The target is a DUF2835 domain-containing protein from Gammaproteobacteria, possibly just one domain of it.

Target sequence: MRDYILDLFITPEELLRYYSGEVVTVVARSRSGVTVRFAARHLRKHVTSSGIRGTFRLTTDDQNRFIALDSL

The binder is an antibody Fv with a heavy chain (HC) and a light chain (LC), each numbered sequentially.

Starting design: VH: QVQLQQPGAELVRPGASVKLSCKASGYTFTKHFMNWFKQRPDQGLEWIGRIIPENGNTHYNQKFKDKAILTVDRSSSTAYMQLSSLTSEDSAVYYCTREEDDDDDTYWLDYWGQGTSVTVSS VL: DVVMTQTPLSLPVSLGDQASISCRSSQTPSDRYPKVPVHWYLQKPGQSPKLLIYKTSNRASGVPDRFSGSGSGTDFTLKISRVEAEDLGVYFCSQTGFLTSTFGGGTKLEIK

The site spans target Leu15, Tyr18 to Val24 and Ala39 to Val47, mixing greasy side chains with positively charged Arg41, Arg44 and Lys45. Residues without an HC or LC label belong to the target. Every structure and binding outcome here is computed, not measured. Each variant is compared with the template, the best design so far.

## Variant 1

Q: HC Ile52 rests against Lys45, and LC Val38 has no steady contact. Is HC I52F + LC V38A worth keeping?

A: Yes, predicted binding improves, and this becomes the template. HC Phe52 still meets Lys45, perhaps offering the lysine a broader surface, while LC Ala38 makes no contact. New contacts reach Arg41, Arg44 and Val24, though HC Glu54 loses its salt bridge to Lys45. Neither edit can be credited alone.

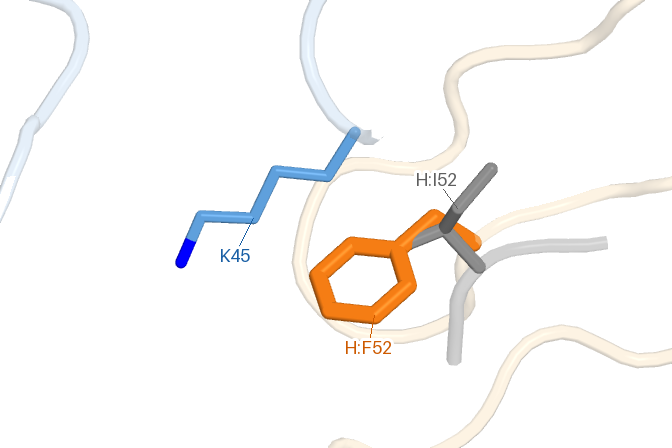
HC I52F beside Lys45, with the old side chain gray, the new one orange and target residues blue. Dashes in these pictures mark polar contacts in a single prediction; some don't hold up in repeat predictions, and the text doesn't count them.

## Variant 2

Q: HC Asn55 hydrogen-bonds to the Lys45 backbone. LC Phe98 lies against Tyr19, Arg41, Leu43, Arg44 and Val47. How would HC N55D + LC F98Y compare?

A: Predicted affinity is far lower. No reliable pose emerges, so contacts cannot explain the drop. Aspartate lacks asparagine's hydrogen-bond donor, and tyrosine brings a hydroxyl to a largely greasy patch; either could matter.

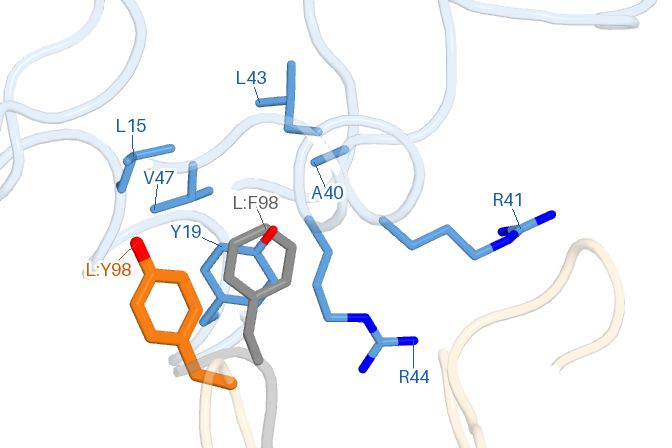
LC F98Y with Leu15, Tyr19, Ala40, Arg41, Leu43, Arg44 and Val47.

## Variant 3

Q: HC Asp103 holds Arg41 by a salt bridge and a backbone hydrogen bond; LC Val36 has no steady contact. Would HC D103E + LC V36I leave binding unaffected?

A: Yes, essentially, in the prediction. HC Glu103 only grazes Arg41, and LC Ile36 makes no contact. This template seems to tolerate losing that bridge, perhaps because HC Asp105 also pairs with Arg41.

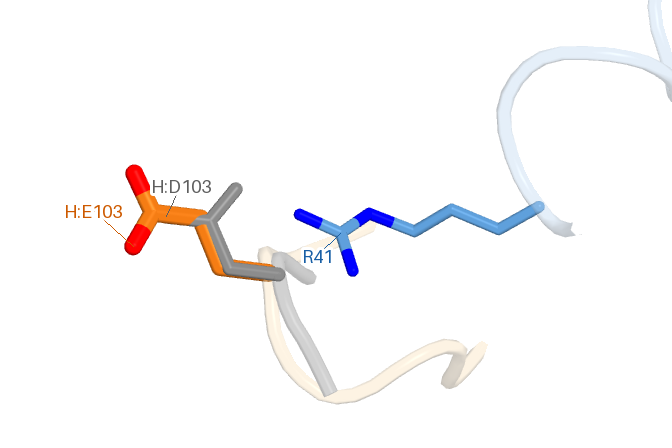
HC D103E beside Arg41.

## Variant 4

Q: HC Asn55 bonds to the Lys45 backbone, and LC Phe98 covers the patch around Leu43. Is HC N55P + LC F98Y neutral?

A: No, it is predicted to be detrimental. HC Pro55 cannot donate a hydrogen bond and hardly reaches Lys45. LC Tyr98 bonds to the Ala40 and Arg44 backbones but leaves Arg41, Leu43 and Val47. The new bonds may not repay the lost packing.

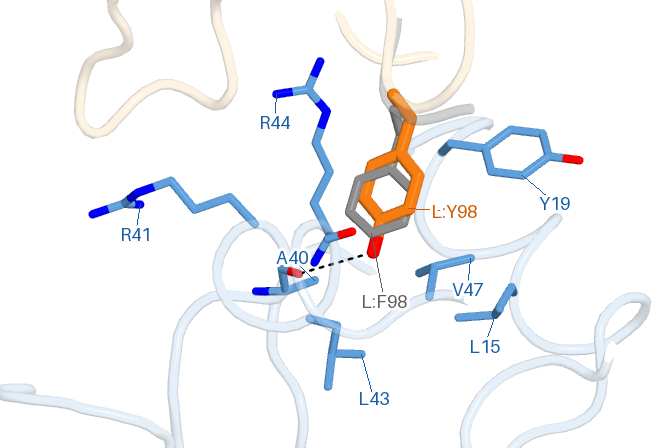
LC F98Y among Leu15, Tyr19, Ala40, Arg41, Leu43, Arg44 and Val47.

## Variant 5

Q: HC Asp103 and HC Asp105 both pair with Arg41, and the LC Gly97 backbone bonds to Arg44. What happens with HC D103E + HC D105N + LC G97I?

A: Predicted binding stays put. The pose shifts: HC Glu103 leans on Arg41, HC Asn105 bonds to the Tyr18 and Arg41 backbones, and LC Ile97 brushes Tyr19. Gains at Lys45 and Val47 may offset the lost Arg41 bridges and LC contacts with Gly21 and Val24.

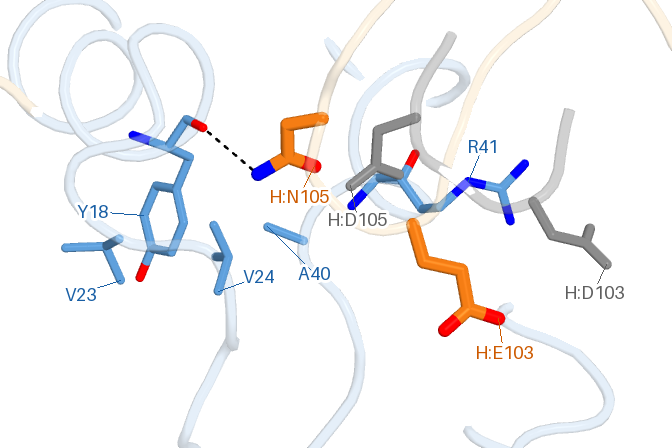
HC D105N + HC D103E with Tyr18, Val23, Val24, Ala40 and Arg41.

## Variant 6

Q: HC Asp105 pairs with Arg41, LC Val36 has no steady contact, and LC Gly97 bonds to Arg44. Is HC D105N + LC V36I + LC G97I worth adopting?

A: Yes, predicted binding improves greatly, giving a new template. HC Asn105 bonds to the Arg41 backbone, LC Ile97 skims Tyr18 to Gly21, and LC Ile36 makes no contact. HC Asp101 gains a bridge to Arg41, and LC Phe98 reaches Leu15. Unlike variant 5, this keeps HC Asp103, which may help, but it also differs by LC V36I.

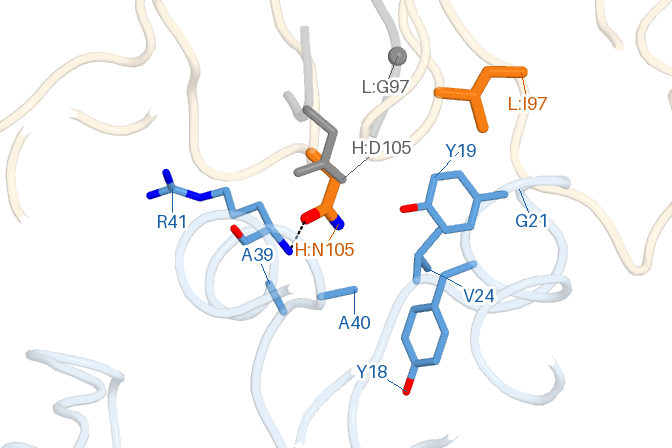
HC D105N + LC G97I with Tyr18, Tyr19, Gly21, Val24 and Ala39 to Arg41.

## Variant 7

Q: HC Asp103 bridges to Arg41, HC Thr106 has no steady contact, and LC Tyr33 lies along Ser20 to Glu22. How would HC D103E + HC T106D + LC Y33G compare?

A: Predicted affinity is lower. HC Glu103 scarcely reaches Arg41, and neither HC Asp106 nor LC Gly33 engages the target. The lost bridge and ring contacts are possible causes, but neither is isolated.

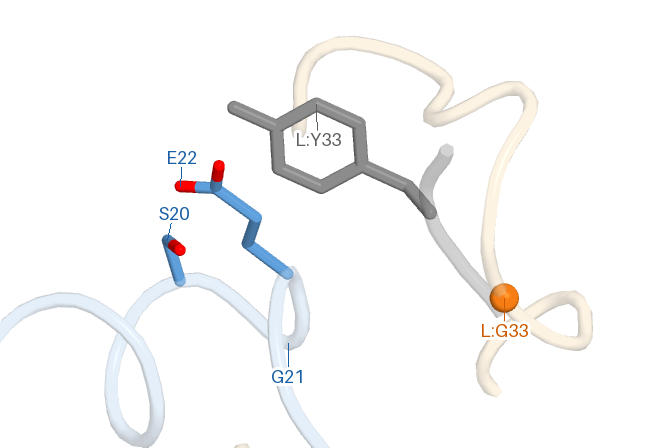
LC Y33G beside Ser20, Gly21 and Glu22.

## Variant 8

Q: HC His32 and HC Thr106 lack steady contacts, while HC Asp103 pairs with Arg41. Would HC H32Y + HC D103E + HC T106D leave binding unaffected?

A: No, binding is expected to drop. HC Tyr32 and HC Asp106 make no contact, and HC Glu103 only brushes Ala39 and Arg41. The longer acid again misses the salt bridge, suggesting that reach matters alongside charge.

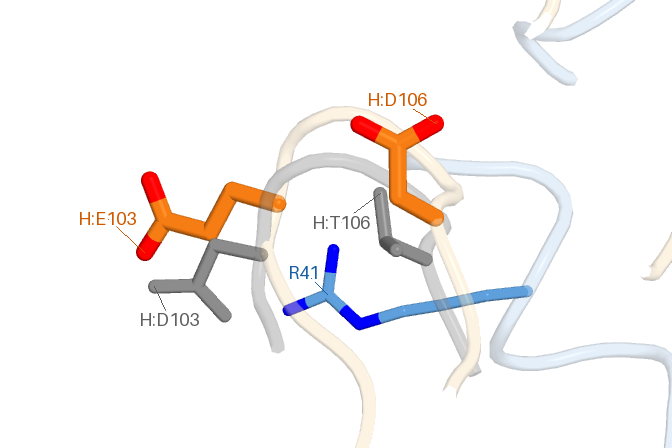
HC D103E + HC T106D near Arg41.

## Variant 9

Q: HC Thr106 has no steady contact, and LC Tyr33 touches Ser20 to Glu22. Is HC T106D + LC Y33G neutral?

A: No, the prediction is worse, even with HC Asp103 intact. Neither new residue touches the target. HC T106D is common to variants 7 to 9, so another acid may unsettle this already acidic loop, though the contacts do not show it.

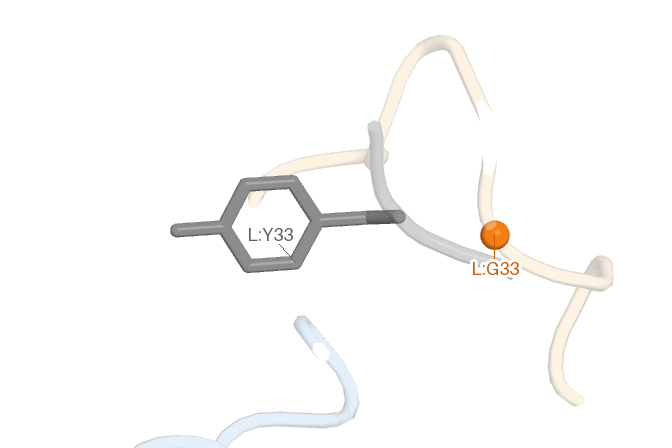
LC Y33G, with the old binder laid onto the new pose and no target residue near enough to draw.

## Variant 10

Q: LC Tyr33 touches Ser20 to Glu22, and LC Thr100 grazes Tyr19. LC Phe98 nestles among Leu15, Tyr18, Tyr19, Ala40, Leu43, Arg44 and Val47. What does LC Y33F + LC F98L + LC T100N do?

A: Predicted binding decreases sharply. LC Phe33 keeps only Gly21, LC Asn100 meets Tyr19, and LC Leu98 retains just Tyr18 and Arg44. Leucine is probably too small to fill the pocket.

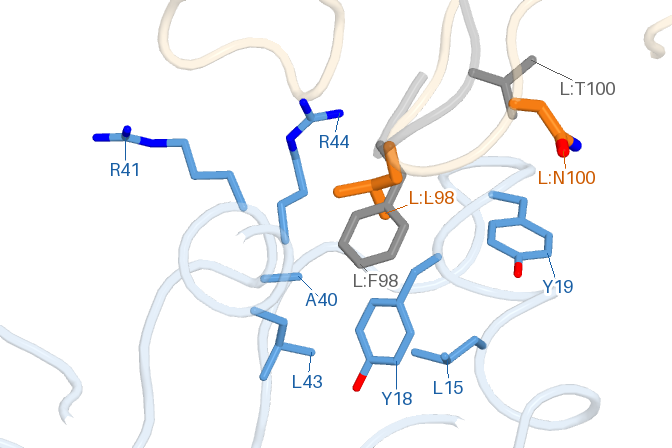
LC F98L + LC T100N with Leu15, Tyr18, Tyr19, Ala40, Arg41, Leu43 and Arg44.

## Variant 11

Q: HC Glu99 pairs with Arg44, HC Asp103 with Arg41, and HC Asn105 bonds to the Arg41 backbone. Is HC E99D + HC D103E + HC N105D worth keeping?

A: No, modelled binding declines steeply. HC Asp99 keeps its bridge, but HC Glu103 hardly touches Arg41 and HC Asp105 merely rests against it. LC Phe98 also loses Val47. Added negative charge apparently cannot replace well-placed bonds.

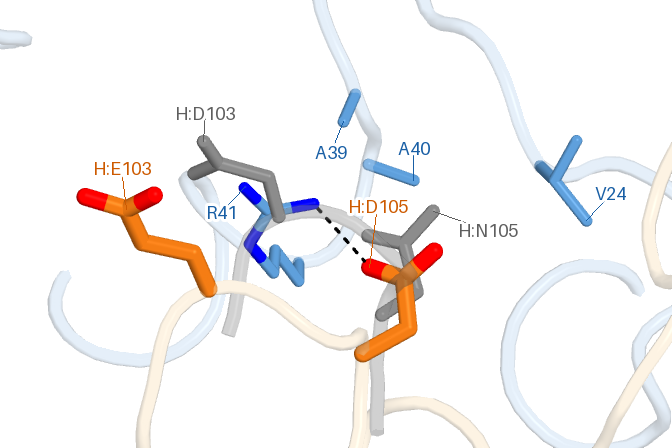
HC N105D + HC D103E with Val24, Ala39, Ala40 and Arg41.

## Variant 12

Q: HC Asn105 bonds to the Arg41 backbone, LC Pro34 touches Val24, and LC Leu99 covers Tyr19, Arg44 and Val47. How would HC N105E + LC P34F + LC L99D compare?

A: Predicted affinity is much lower. HC Glu105 bridges to Arg41 as HC Asp101 lets go, and LC Phe34 stays on Val24. LC Asp99 bridges to Arg44 but loses Val47. Putting a charge against greasy surface may cost more than the bridge returns.

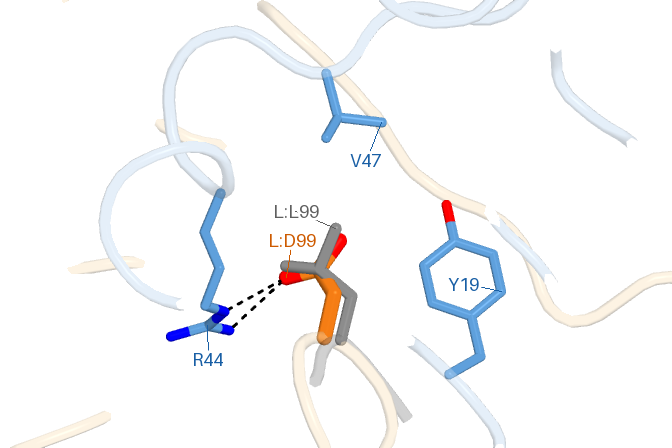
LC L99D with Tyr19, Arg44 and Val47.

## Variant 13

Q: HC Phe33 lies against Arg44 and Lys45, HC Asn55 bonds to the Lys45 backbone, and LC Tyr33 touches Ser20 to Glu22. Would HC F33H + HC N55Y + LC Y33R leave binding unaffected?

A: No, predicted binding falls heavily. HC His33 loses Arg44, LC Arg33 skims Tyr19 and Ser20, and HC Tyr55 reaches His46, Asp70 and Ser71. The pose shifts and LC Phe98 leaves Leu15 and Tyr18, so peripheral gains seem to come at the core's expense.

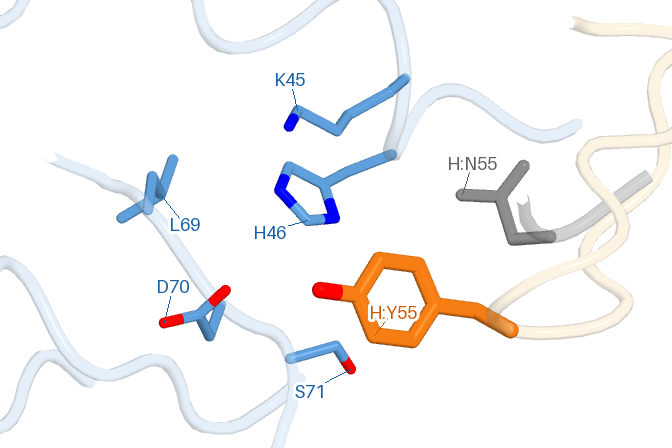
HC N55Y with Lys45, His46, Leu69, Asp70 and Ser71.

## Variant 14

Q: HC Arg50 sits near the like-charged Arg44, LC Tyr33 touches Ser20 to Glu22, and LC Ile97 skims Tyr18 to Gly21. Is HC R50N + LC Y33G + LC I97M neutral?

A: No, it is predicted to be beneficial and becomes the template. HC Asn50 just brushes Arg44, LC Met97 settles on Tyr19, and LC Gly33 makes no contact. Relieved repulsion and better packing are both plausible causes. The LC Tyr33 ring appears dispensable in this combination.

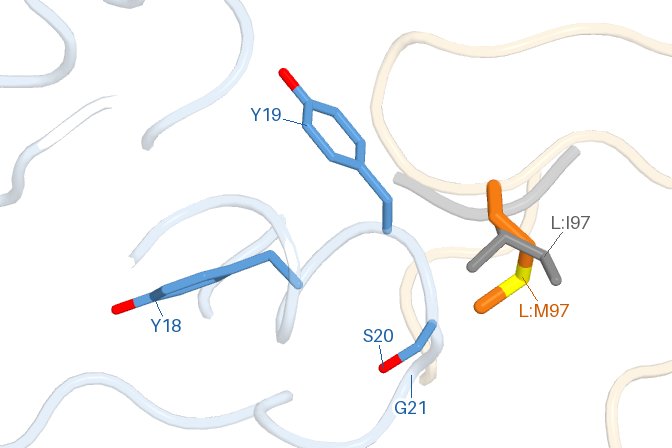
LC I97M with Tyr18, Tyr19, Ser20 and Gly21.

## Variant 15

Q: HC Asp104 grazes Val24, and LC Leu99 rests on Tyr19 and Val47. What happens with HC D104M + LC L99V?

A: Predicted binding decreases greatly. HC Met104 makes no contact, the shorter LC Val99 loses Val47, and HC Asp103 loses Ala39 and its Arg41 bridge. Lost packing, a disturbed HC loop or both may be responsible.

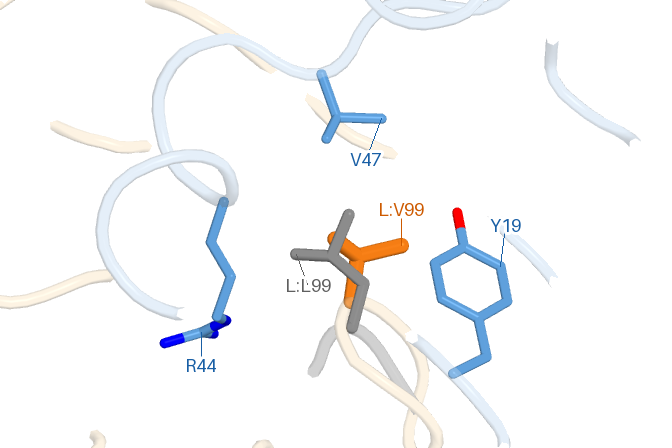
LC L99V with Tyr19, Arg44 and Val47.

## What this target wants

Variant 14 is the best overall, with a confidently modelled interface and far better predicted binding than the start. It carries HC R50N + I52F + D105N and LC Y33G + V36I + V38A + G97M.

Final design: VH: QVQLQQPGAELVRPGASVKLSCKASGYTFTKHFMNWFKQRPDQGLEWIGNIFPENGNTHYNQKFKDKAILTVDRSSSTAYMQLSSLTSEDSAVYYCTREEDDDDNTYWLDYWGQGTSVTVSS VL: DVVMTQTPLSLPVSLGDQASISCRSSQTPSDRGPKIPAHWYLQKPGQSPKLLIYKTSNRASGVPDRFSGSGSGTDFTLKISRVEAEDLGVYFCSQTMFLTSTFGGGTKLEIK

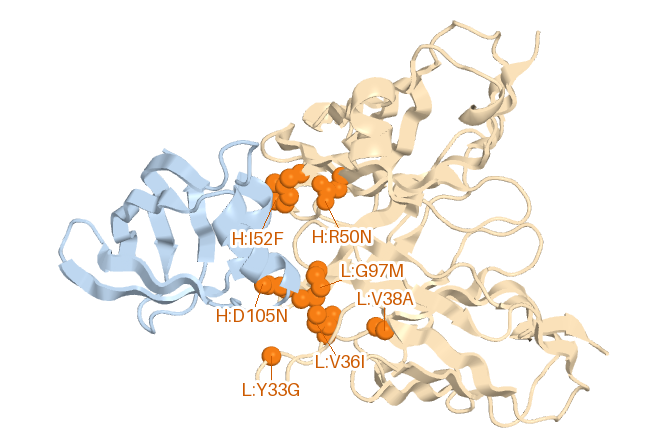
The final complex, with the target pale blue, the binder pale orange and side chains changed from the start as orange spheres.

The predictions favor a greasy LC core: LC Phe98 in the pocket lined by Leu15, Tyr18, Tyr19 and Leu43, LC Leu99 spanning Tyr19 and Val47, and LC Met97 on Tyr19. They favor well-placed acids facing the basic residues: HC Glu99, HC Asp101 and HC Asp103 toward Arg44 and Arg41, and HC Glu54 toward Lys45. HC Phe33 and HC Phe52 supply rings against Lys45, while HC Asn55, HC Asn57 and HC Asn105 bond to the target's backbone.

Most edits came in groups, so individual blame is uncertain. Still, the predictions argue against replacing LC Phe98 or HC Asn55, shortening or charging LC Leu99, lengthening HC Asp103, placing acids at HC 105 or 106, and probably leaving a positive charge at HC 50 beside Arg44.